# Nanobody design against a DUF2442 domain-containing protein

The target is a bacterial DUF2442 domain-containing protein.

Target sequence: MYEIDGILYAGKPADMIKVTGVKTLQNYQLLLTFSTGERKLYDVRHLLDLPVFQPLKDKSTFDNVHLDFDTVTWCNGDIDIAPETLYSDSVAITEVKEA

Starting nanobody, numbered sequentially along the chain: EVQLVESGGGLVQPGGSLRLSCAASGFTISNYDMAWFRQAPGKEREFVAESLSSGNTFYGASVVGRFTMSRDDSKNTVYLQMNSLRAEDTAVYYCAADSSYNPYGPFKYWGQGTLVTVSS

Predicted starting complex, target first:
Amino acid sequence: MYEIDGILYAGKPADMIKVTGVKTLQNYQLLLTFSTGERKLYDVRHLLDLPVFQPLKDKSTFDNVHLDFDTVTWCNGDIDIAPETLYSDSVAITEVKEA
Amino acid sequence: EVQLVESGGGLVQPGGSLRLSCAASGFTISNYDMAWFRQAPGKEREFVAESLSSGNTFYGASVVGRFTMSRDDSKNTVYLQMNSLRAEDTAVYYCAADSSYNPYGPFKYWGQGTLVTVSS
Repeated sequence: MYEIDGILYAGKPADMIKVTGVKTLQNYQLLLTFSTGERKLYDVRHLLDLPVFQPLKDKSTFDNVHLDFDTVTWCNGDIDIAPETLYSDSVAITEVKEA
Repeated sequence: EVQLVESGGGLVQPGGSLRLSCAASGFTISNYDMAWFRQAPGKEREFVAESLSSGNTFYGASVVGRFTMSRDDSKNTVYLQMNSLRAEDTAVYYCAADSSYNPYGPFKYWGQGTLVTVSS
């Protein structure tokens, strides 16, 4: 959070986190790449009982994922997930660099 | 015609090692992101490892430090060296591939799977 002229604004990180890649997996999981270089797994299933996400129960719809506005979208942008939500709720995948 | 053929699965004792192979045909792996997944009986398919065409390699938390993924471009084959095997590693292991130029969507190609059983 930061303040300008007595008005509080939502804080921006010094580097905005963006989604730069997404692979869909069989069990409603996303294999994500972030602008930080991190790769993480996100499970969409807990959202599928919400009305807005119900179309993703159809696997062809789920697999027709795109990247718009630096985040994951479906259905021409009608369904999206905030990049901060994806980043905070995803499970990290460990990069191992070879010696 | 694209194919991925896994091999090397079998029965192994806990603490043992296996090396899985995935031979690719119909494309050159040098331009593809290659991955291993696994599915244990009654469980969902789980990410195991990924080797990007750029050379970066990533592992799931449950296998990091024990499994090593590698490529042999001359044989158009990727490998998964599995060490310190545990009963929970019992699963059918699947090789997957997708073009490194495709930024989104599912992995396009999958193998038939090879069974690894870790049991005394």

Every structure and outcome described here comes from computational prediction rather than measurement.

## Round 1

Q: What do F58Q in the binder's CDR2 loop and G105Q in its CDR3 loop do?

A: The modelled interface deteriorates sharply. In the parent, the best design so far, F58 rests against target R39, I93 and E95, while G105 forms backbone hydrogen bonds with target V22 and T24. The variant cannot be placed reliably, and either edit could be responsible.

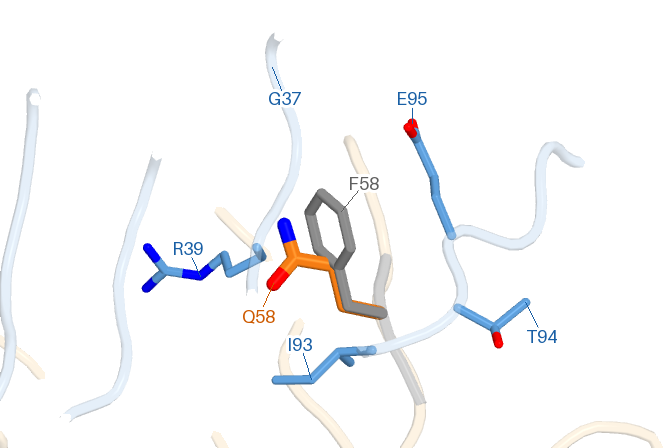
F58Q overlaid on the parent's pose near target G37, R39 and I93 to E95, with the old side chain gray, the new one orange and target residues blue. These views use one predicted model apiece and draw its polar contacts as dashes; only those that persist from model to model count as bonds in the text.

## Round 2

Q: What follows from D33N in CDR1 and N56G in CDR2?

A: The modelled interaction is essentially unchanged, so the parent stays. Binder position 33 has no stable contact either way. G56 loses the hydrogen bond that N56 makes to target E95, while binder residues 104 to 106 gain backbone hydrogen bonds to target K23. These changes may offset each other or simply matter little.

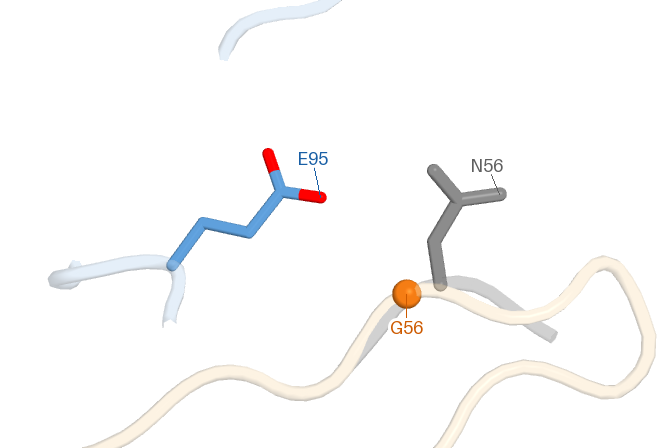
N56G beside target E95.

## Round 3

Q: How does the design fare with L52G and Y59W, both in CDR2?

A: The modelled interaction gets weaker. The parent's L52 only grazes target R39, whereas Y59 pairs its backbone with target T94 and leans on V96. Tryptophan may fit poorly or glycine may loosen the loop, but the variant's placement is too uncertain to tell.

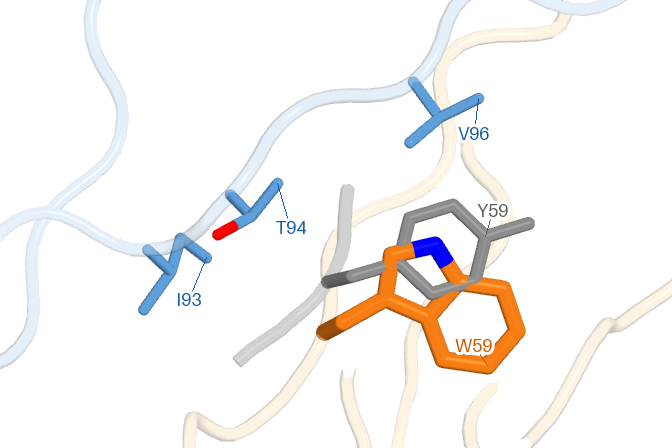
Y59W with target I93, T94 and V96.

## Round 4

Q: What happens when CDR2 takes E50Y and T57N?

A: The modelled interface deteriorates greatly, leaving no dependable binding arrangement. Binder E50 normally forms a salt bridge with target R39, and T57 bonds to target V96 backbone to backbone. Tyrosine cannot supply the charge, whereas asparagine retains the backbone groups, making E50Y the likelier, though unproven, cause.

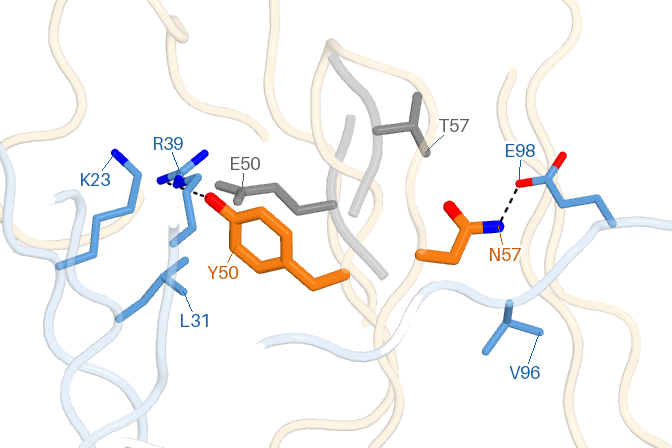
E50Y and T57N with target K23, L31, R39, V96 and E98.

## Round 5

Q: What is the effect of F58L in CDR2 with G105E in CDR3?

A: A much weaker modelled interaction results, with no trustworthy pose. Leucine offers target R39, I93 and E95 less surface than the aromatic ring does. Glutamate adds bulk and charge where the binder's backbone meets target V22 and T24. Both could contribute.

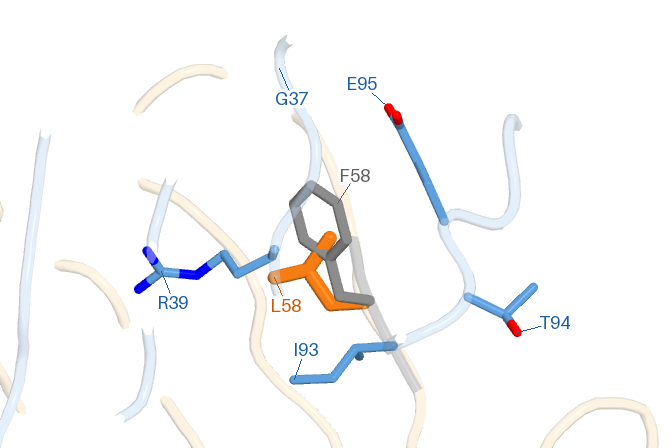
F58L overlaid on the parent's pose near target G37, R39 and I93 to E95.

## Round 6

Q: What if G105E is paired with Y59R in CDR2?

A: Again the modelled interface deteriorates severely, and the new contacts cannot be read. Arginine replaces the binder ring that lies against target V96. However, every variant so far that lacks G105 fares very badly, which casts suspicion on the glycine edit.

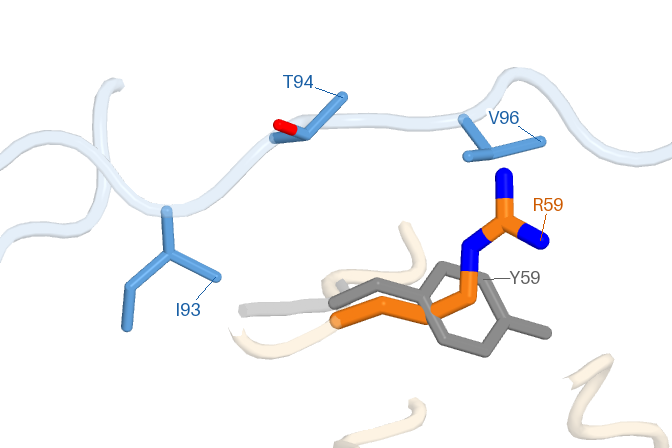
Y59R with target I93, T94 and V96.

## Round 7

Q: How do Y104D and F107R in CDR3 affect the design?

A: They make the modelled interaction far weaker. The parent's Y104 nestles against target V22, V65, H66 and L67, and F107 against target K23, L25 and L31. Charged side chains probably suit these largely nonpolar patches poorly, although the variant has no reliable pose and neither edit is tested alone.

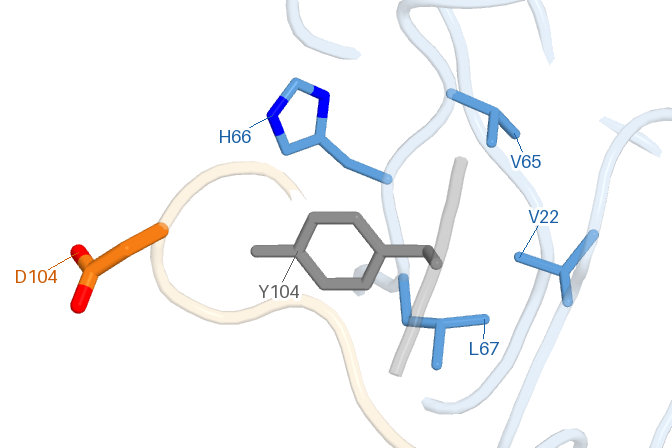
Y104D overlaid on the parent's pose near target V22, V65, H66 and L67.

## Round 8

Q: What does G105H in CDR3 do by itself?

A: The modelled interface deteriorates drastically, so one edit here is enough to unsettle the predicted complex. Glycine has no side chain and can adopt backbone angles that other residues resist. Either property may be what lets the binder loop hydrogen-bond to the target strand at V22 and T24.

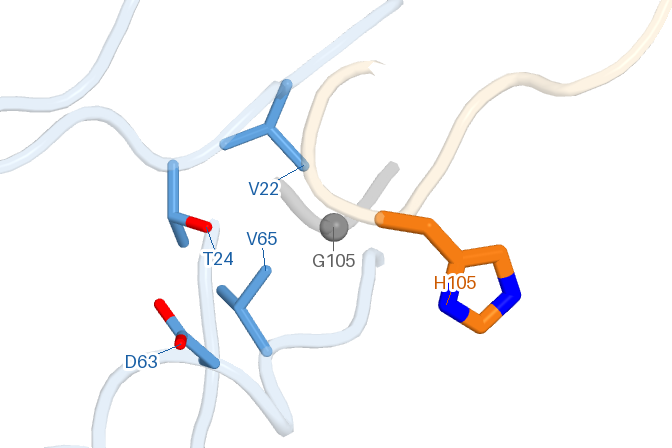
G105H with target V22, T24, D63 and V65.

## Round 9

Q: What comes of N56L and F58L in CDR2?

A: The modelled interaction gets much weaker, and the binder's position becomes uncertain. A leucine side chain cannot reproduce the hydrogen bond from N56 to target E95, nor the flat face that F58 presents to target R39 and I93. Round 2 tolerates losing that bond, so its loss alone is an unlikely explanation.

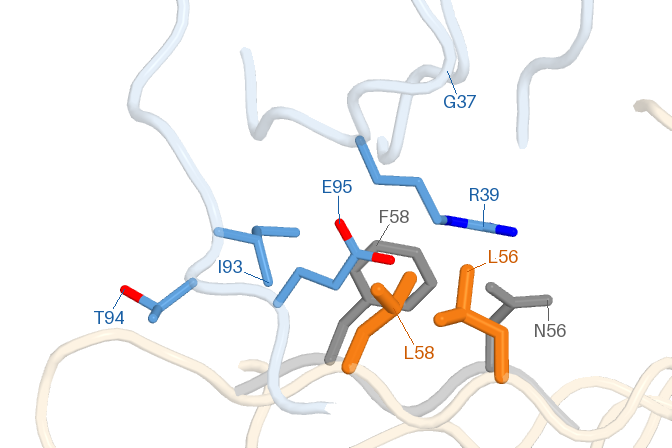
F58L and N56L with target G37, R39 and I93 to E95.

## Round 10

Q: How does F58L fare alongside L52D in CDR2?

A: The modelled interface deteriorates, and the starting design remains the parent. Aspartate at binder position 52 could in principle attract target R39, but no credible pose supports this. All three pairs containing F58L lose ground, suggesting, without isolating it, a preference for an aromatic ring.

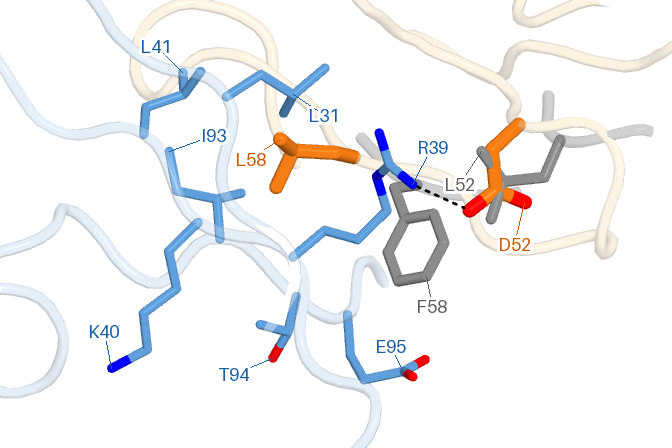
F58L and L52D with target L31, R39 to L41 and I93 to E95.

## Round 11

Q: What happens when CDR3 takes P103K and Y104L?

A: The modelled interface improves, and this variant becomes the parent. K103 keeps proline's backbone hydrogen bond with target V22. L104 still touches target H66 and L67 but gives up tyrosine's packing against V22 and V65. Binder residues 104 to 106 gain backbone hydrogen bonds to target K23. Those also appear in round 2 without a net benefit, so the contacts do not fully explain the gain, and neither edit can take sole credit.

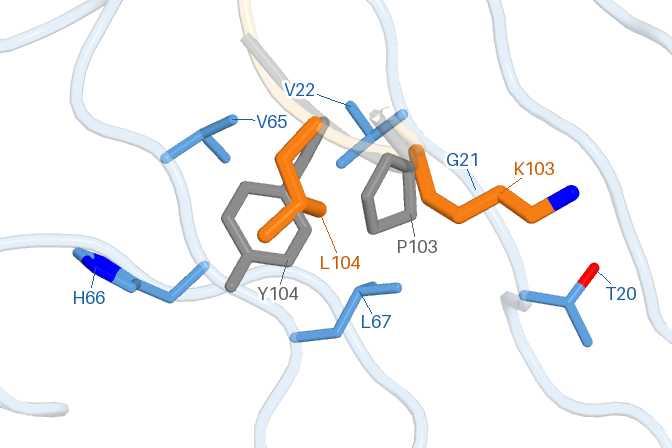
Y104L and P103K with target T20 to V22 and V65 to L67.

## Round 12

Q: What does F58W in CDR2 do by itself?

A: The modelled interaction gets stronger, and W58 is carried forward. Tryptophan preserves phenylalanine's contacts with target R39, I93 and E95 and also reaches E38 and T94. Its larger ring system probably covers more of this surface, including the nonpolar stretches of the charged side chains.

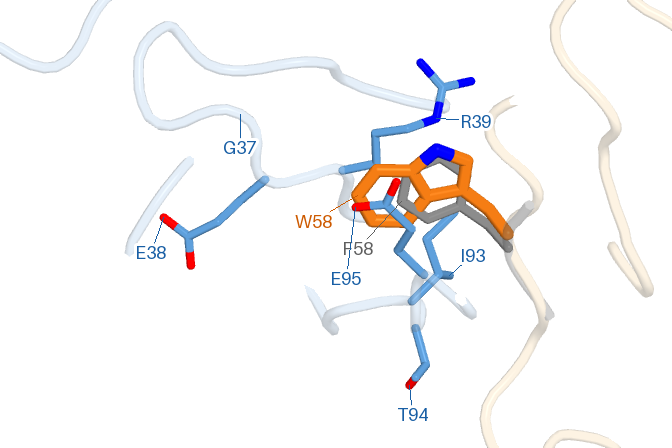
F58W with target G37 to R39 and I93 to E95.

## Round 13

Q: What follows from L52Q in CDR2 and G105A in CDR3?

A: The modelled interface deteriorates steeply, with no convincing placement. In this parent, L52 lies against target R39, and G105 makes backbone hydrogen bonds to target V22, K23 and T24. Even a methyl group may disturb that arrangement, though L52Q could share the blame.

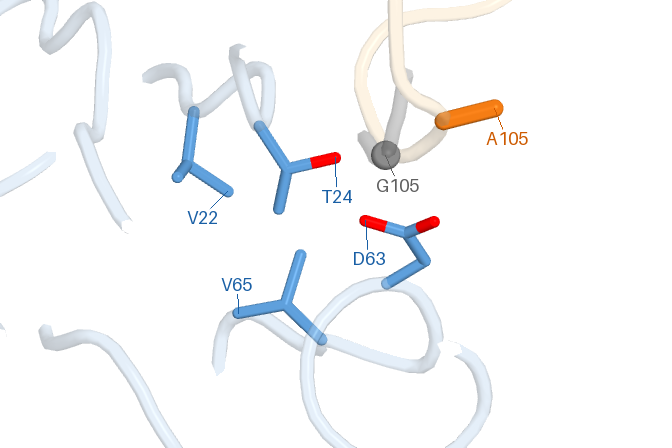
G105A with target V22, T24, D63 and V65.

## Round 14

Q: How do N56S and T57N in CDR2 affect the design?

A: They strengthen the modelled interaction, and both join the parent. S56 maintains the hydrogen bond to target E95, and N57 the backbone pairing with target V96, while binder W58 loses touch with target E38. These contacts do not account for the gain. The result does suggest that E50Y is the main problem in round 4.

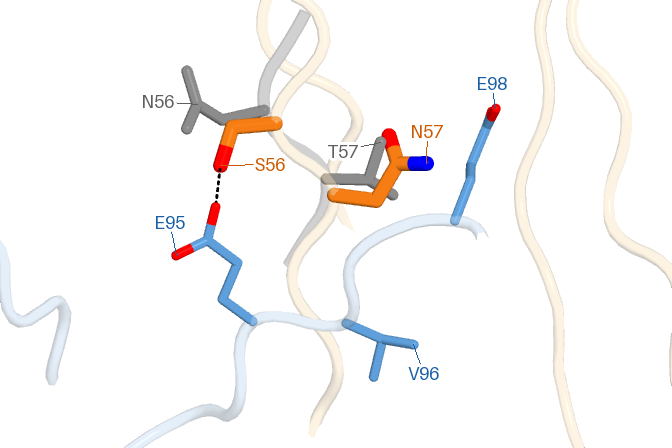
T57N and N56S with target E95, V96 and E98.

## Round 15

Q: What is the effect of W58D in CDR2 with G105W in CDR3?

A: The modelled interaction becomes far weaker, and no reliable complex emerges. Aspartate removes the binder's broad ring from target R39, I93, T94 and E95, and might repel E95. Tryptophan at 105 probably disrupts the backbone bonds to target V22 through T24. The two effects cannot be separated.

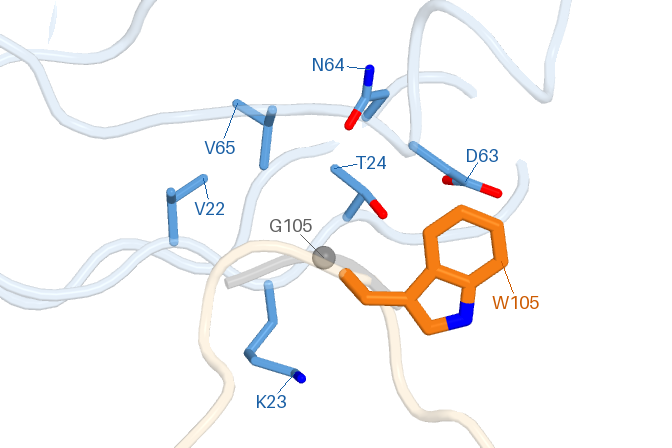
G105W overlaid on the parent's pose near target V22 to T24 and D63 to V65.

## Round 16

Q: What comes of G105N and F107Y in CDR3?

A: The modelled interface deteriorates, although a pose survives. N105 loses glycine's hydrogen bonds and merely brushes target K23 and T24, while Y107 keeps target K23 and L25 but loses L31. Binder K103 and P106 shed their backbone bonds to target V22 and K23, respectively, and binder D98 stops packing against K23. The loop appears to loosen from the strand. Since the variant with the smaller alanine fares worse, size at 105 may not be the whole story.

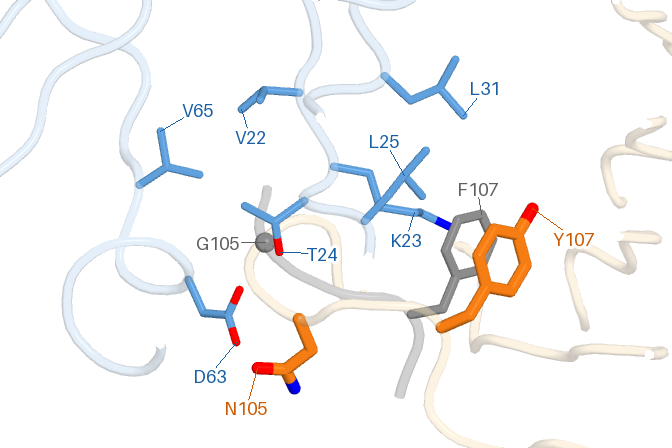
G105N and F107Y with target V22 to L25, L31, D63 and V65.

## Round 17

Q: What happens with W58F alone in CDR2?

A: The modelled interaction gets weaker, so the parent keeps W58. Phenylalanine retains target R39, I93 and E95 but no longer reaches T94, and a new contact between binder L104 and target V22 does not compensate. As in round 12, the larger ring is favored, here even without a contact to target E38.

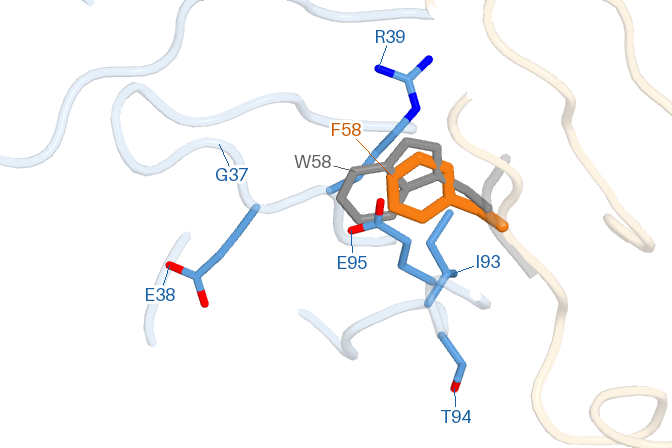
W58F with target G37 to R39 and I93 to E95.

## What the target wants from a binder

The best design comes from round 14 and carries N56S, T57N, F58W, P103K and Y104L. Its modelled interface is confidently predicted and far better than the starting one.

Final sequence: EVQLVESGGGLVQPGGSLRLSCAASGFTISNYDMAWFRQAPGKEREFVAESLSSGSNWYGASVVGRFTMSRDDSKNTVYLQMNSLRAEDTAVYYCAADSSYNKLGPFKYWGQGTLVTVSS

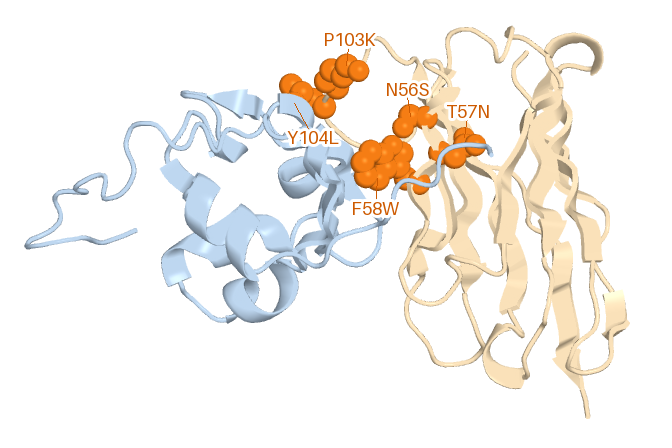
The whole final complex, with the target pale blue, the binder pale orange and the side chains that differ from the start as orange spheres.

The predictions favor a binder that pairs its backbone with two stretches of the target. In CDR3, K103 and G105 bond to the strand spanning target V22 to T24, and glycine is the clear preference at 105. Nearby, nonpolar side chains appear suitable: L104 against target H66 and L67, and F107 against target K23, L25 and L31. K103 and L104 are supported only as a pair.

In CDR2, N57 and Y59 pair with target V96 and T94. Between them, position 58 favors a large aromatic side chain, with tryptophan ahead of phenylalanine. Small, polar S56, favored together with N57, bonds to target E95, and acidic E50 meets target R39.

Unedited binder residues also contribute predicted contacts. Framework F37 touches target L25, F47 touches target L41 and I93, and E44 and CDR3's D98 form salt bridges with target R45 and K23, respectively.

The predictions argue most firmly against replacing G105 or shrinking residue 58. On the weaker evidence of paired edits, they also discourage charges at 104 and 107, replacing Y59 and removing the acid at 50.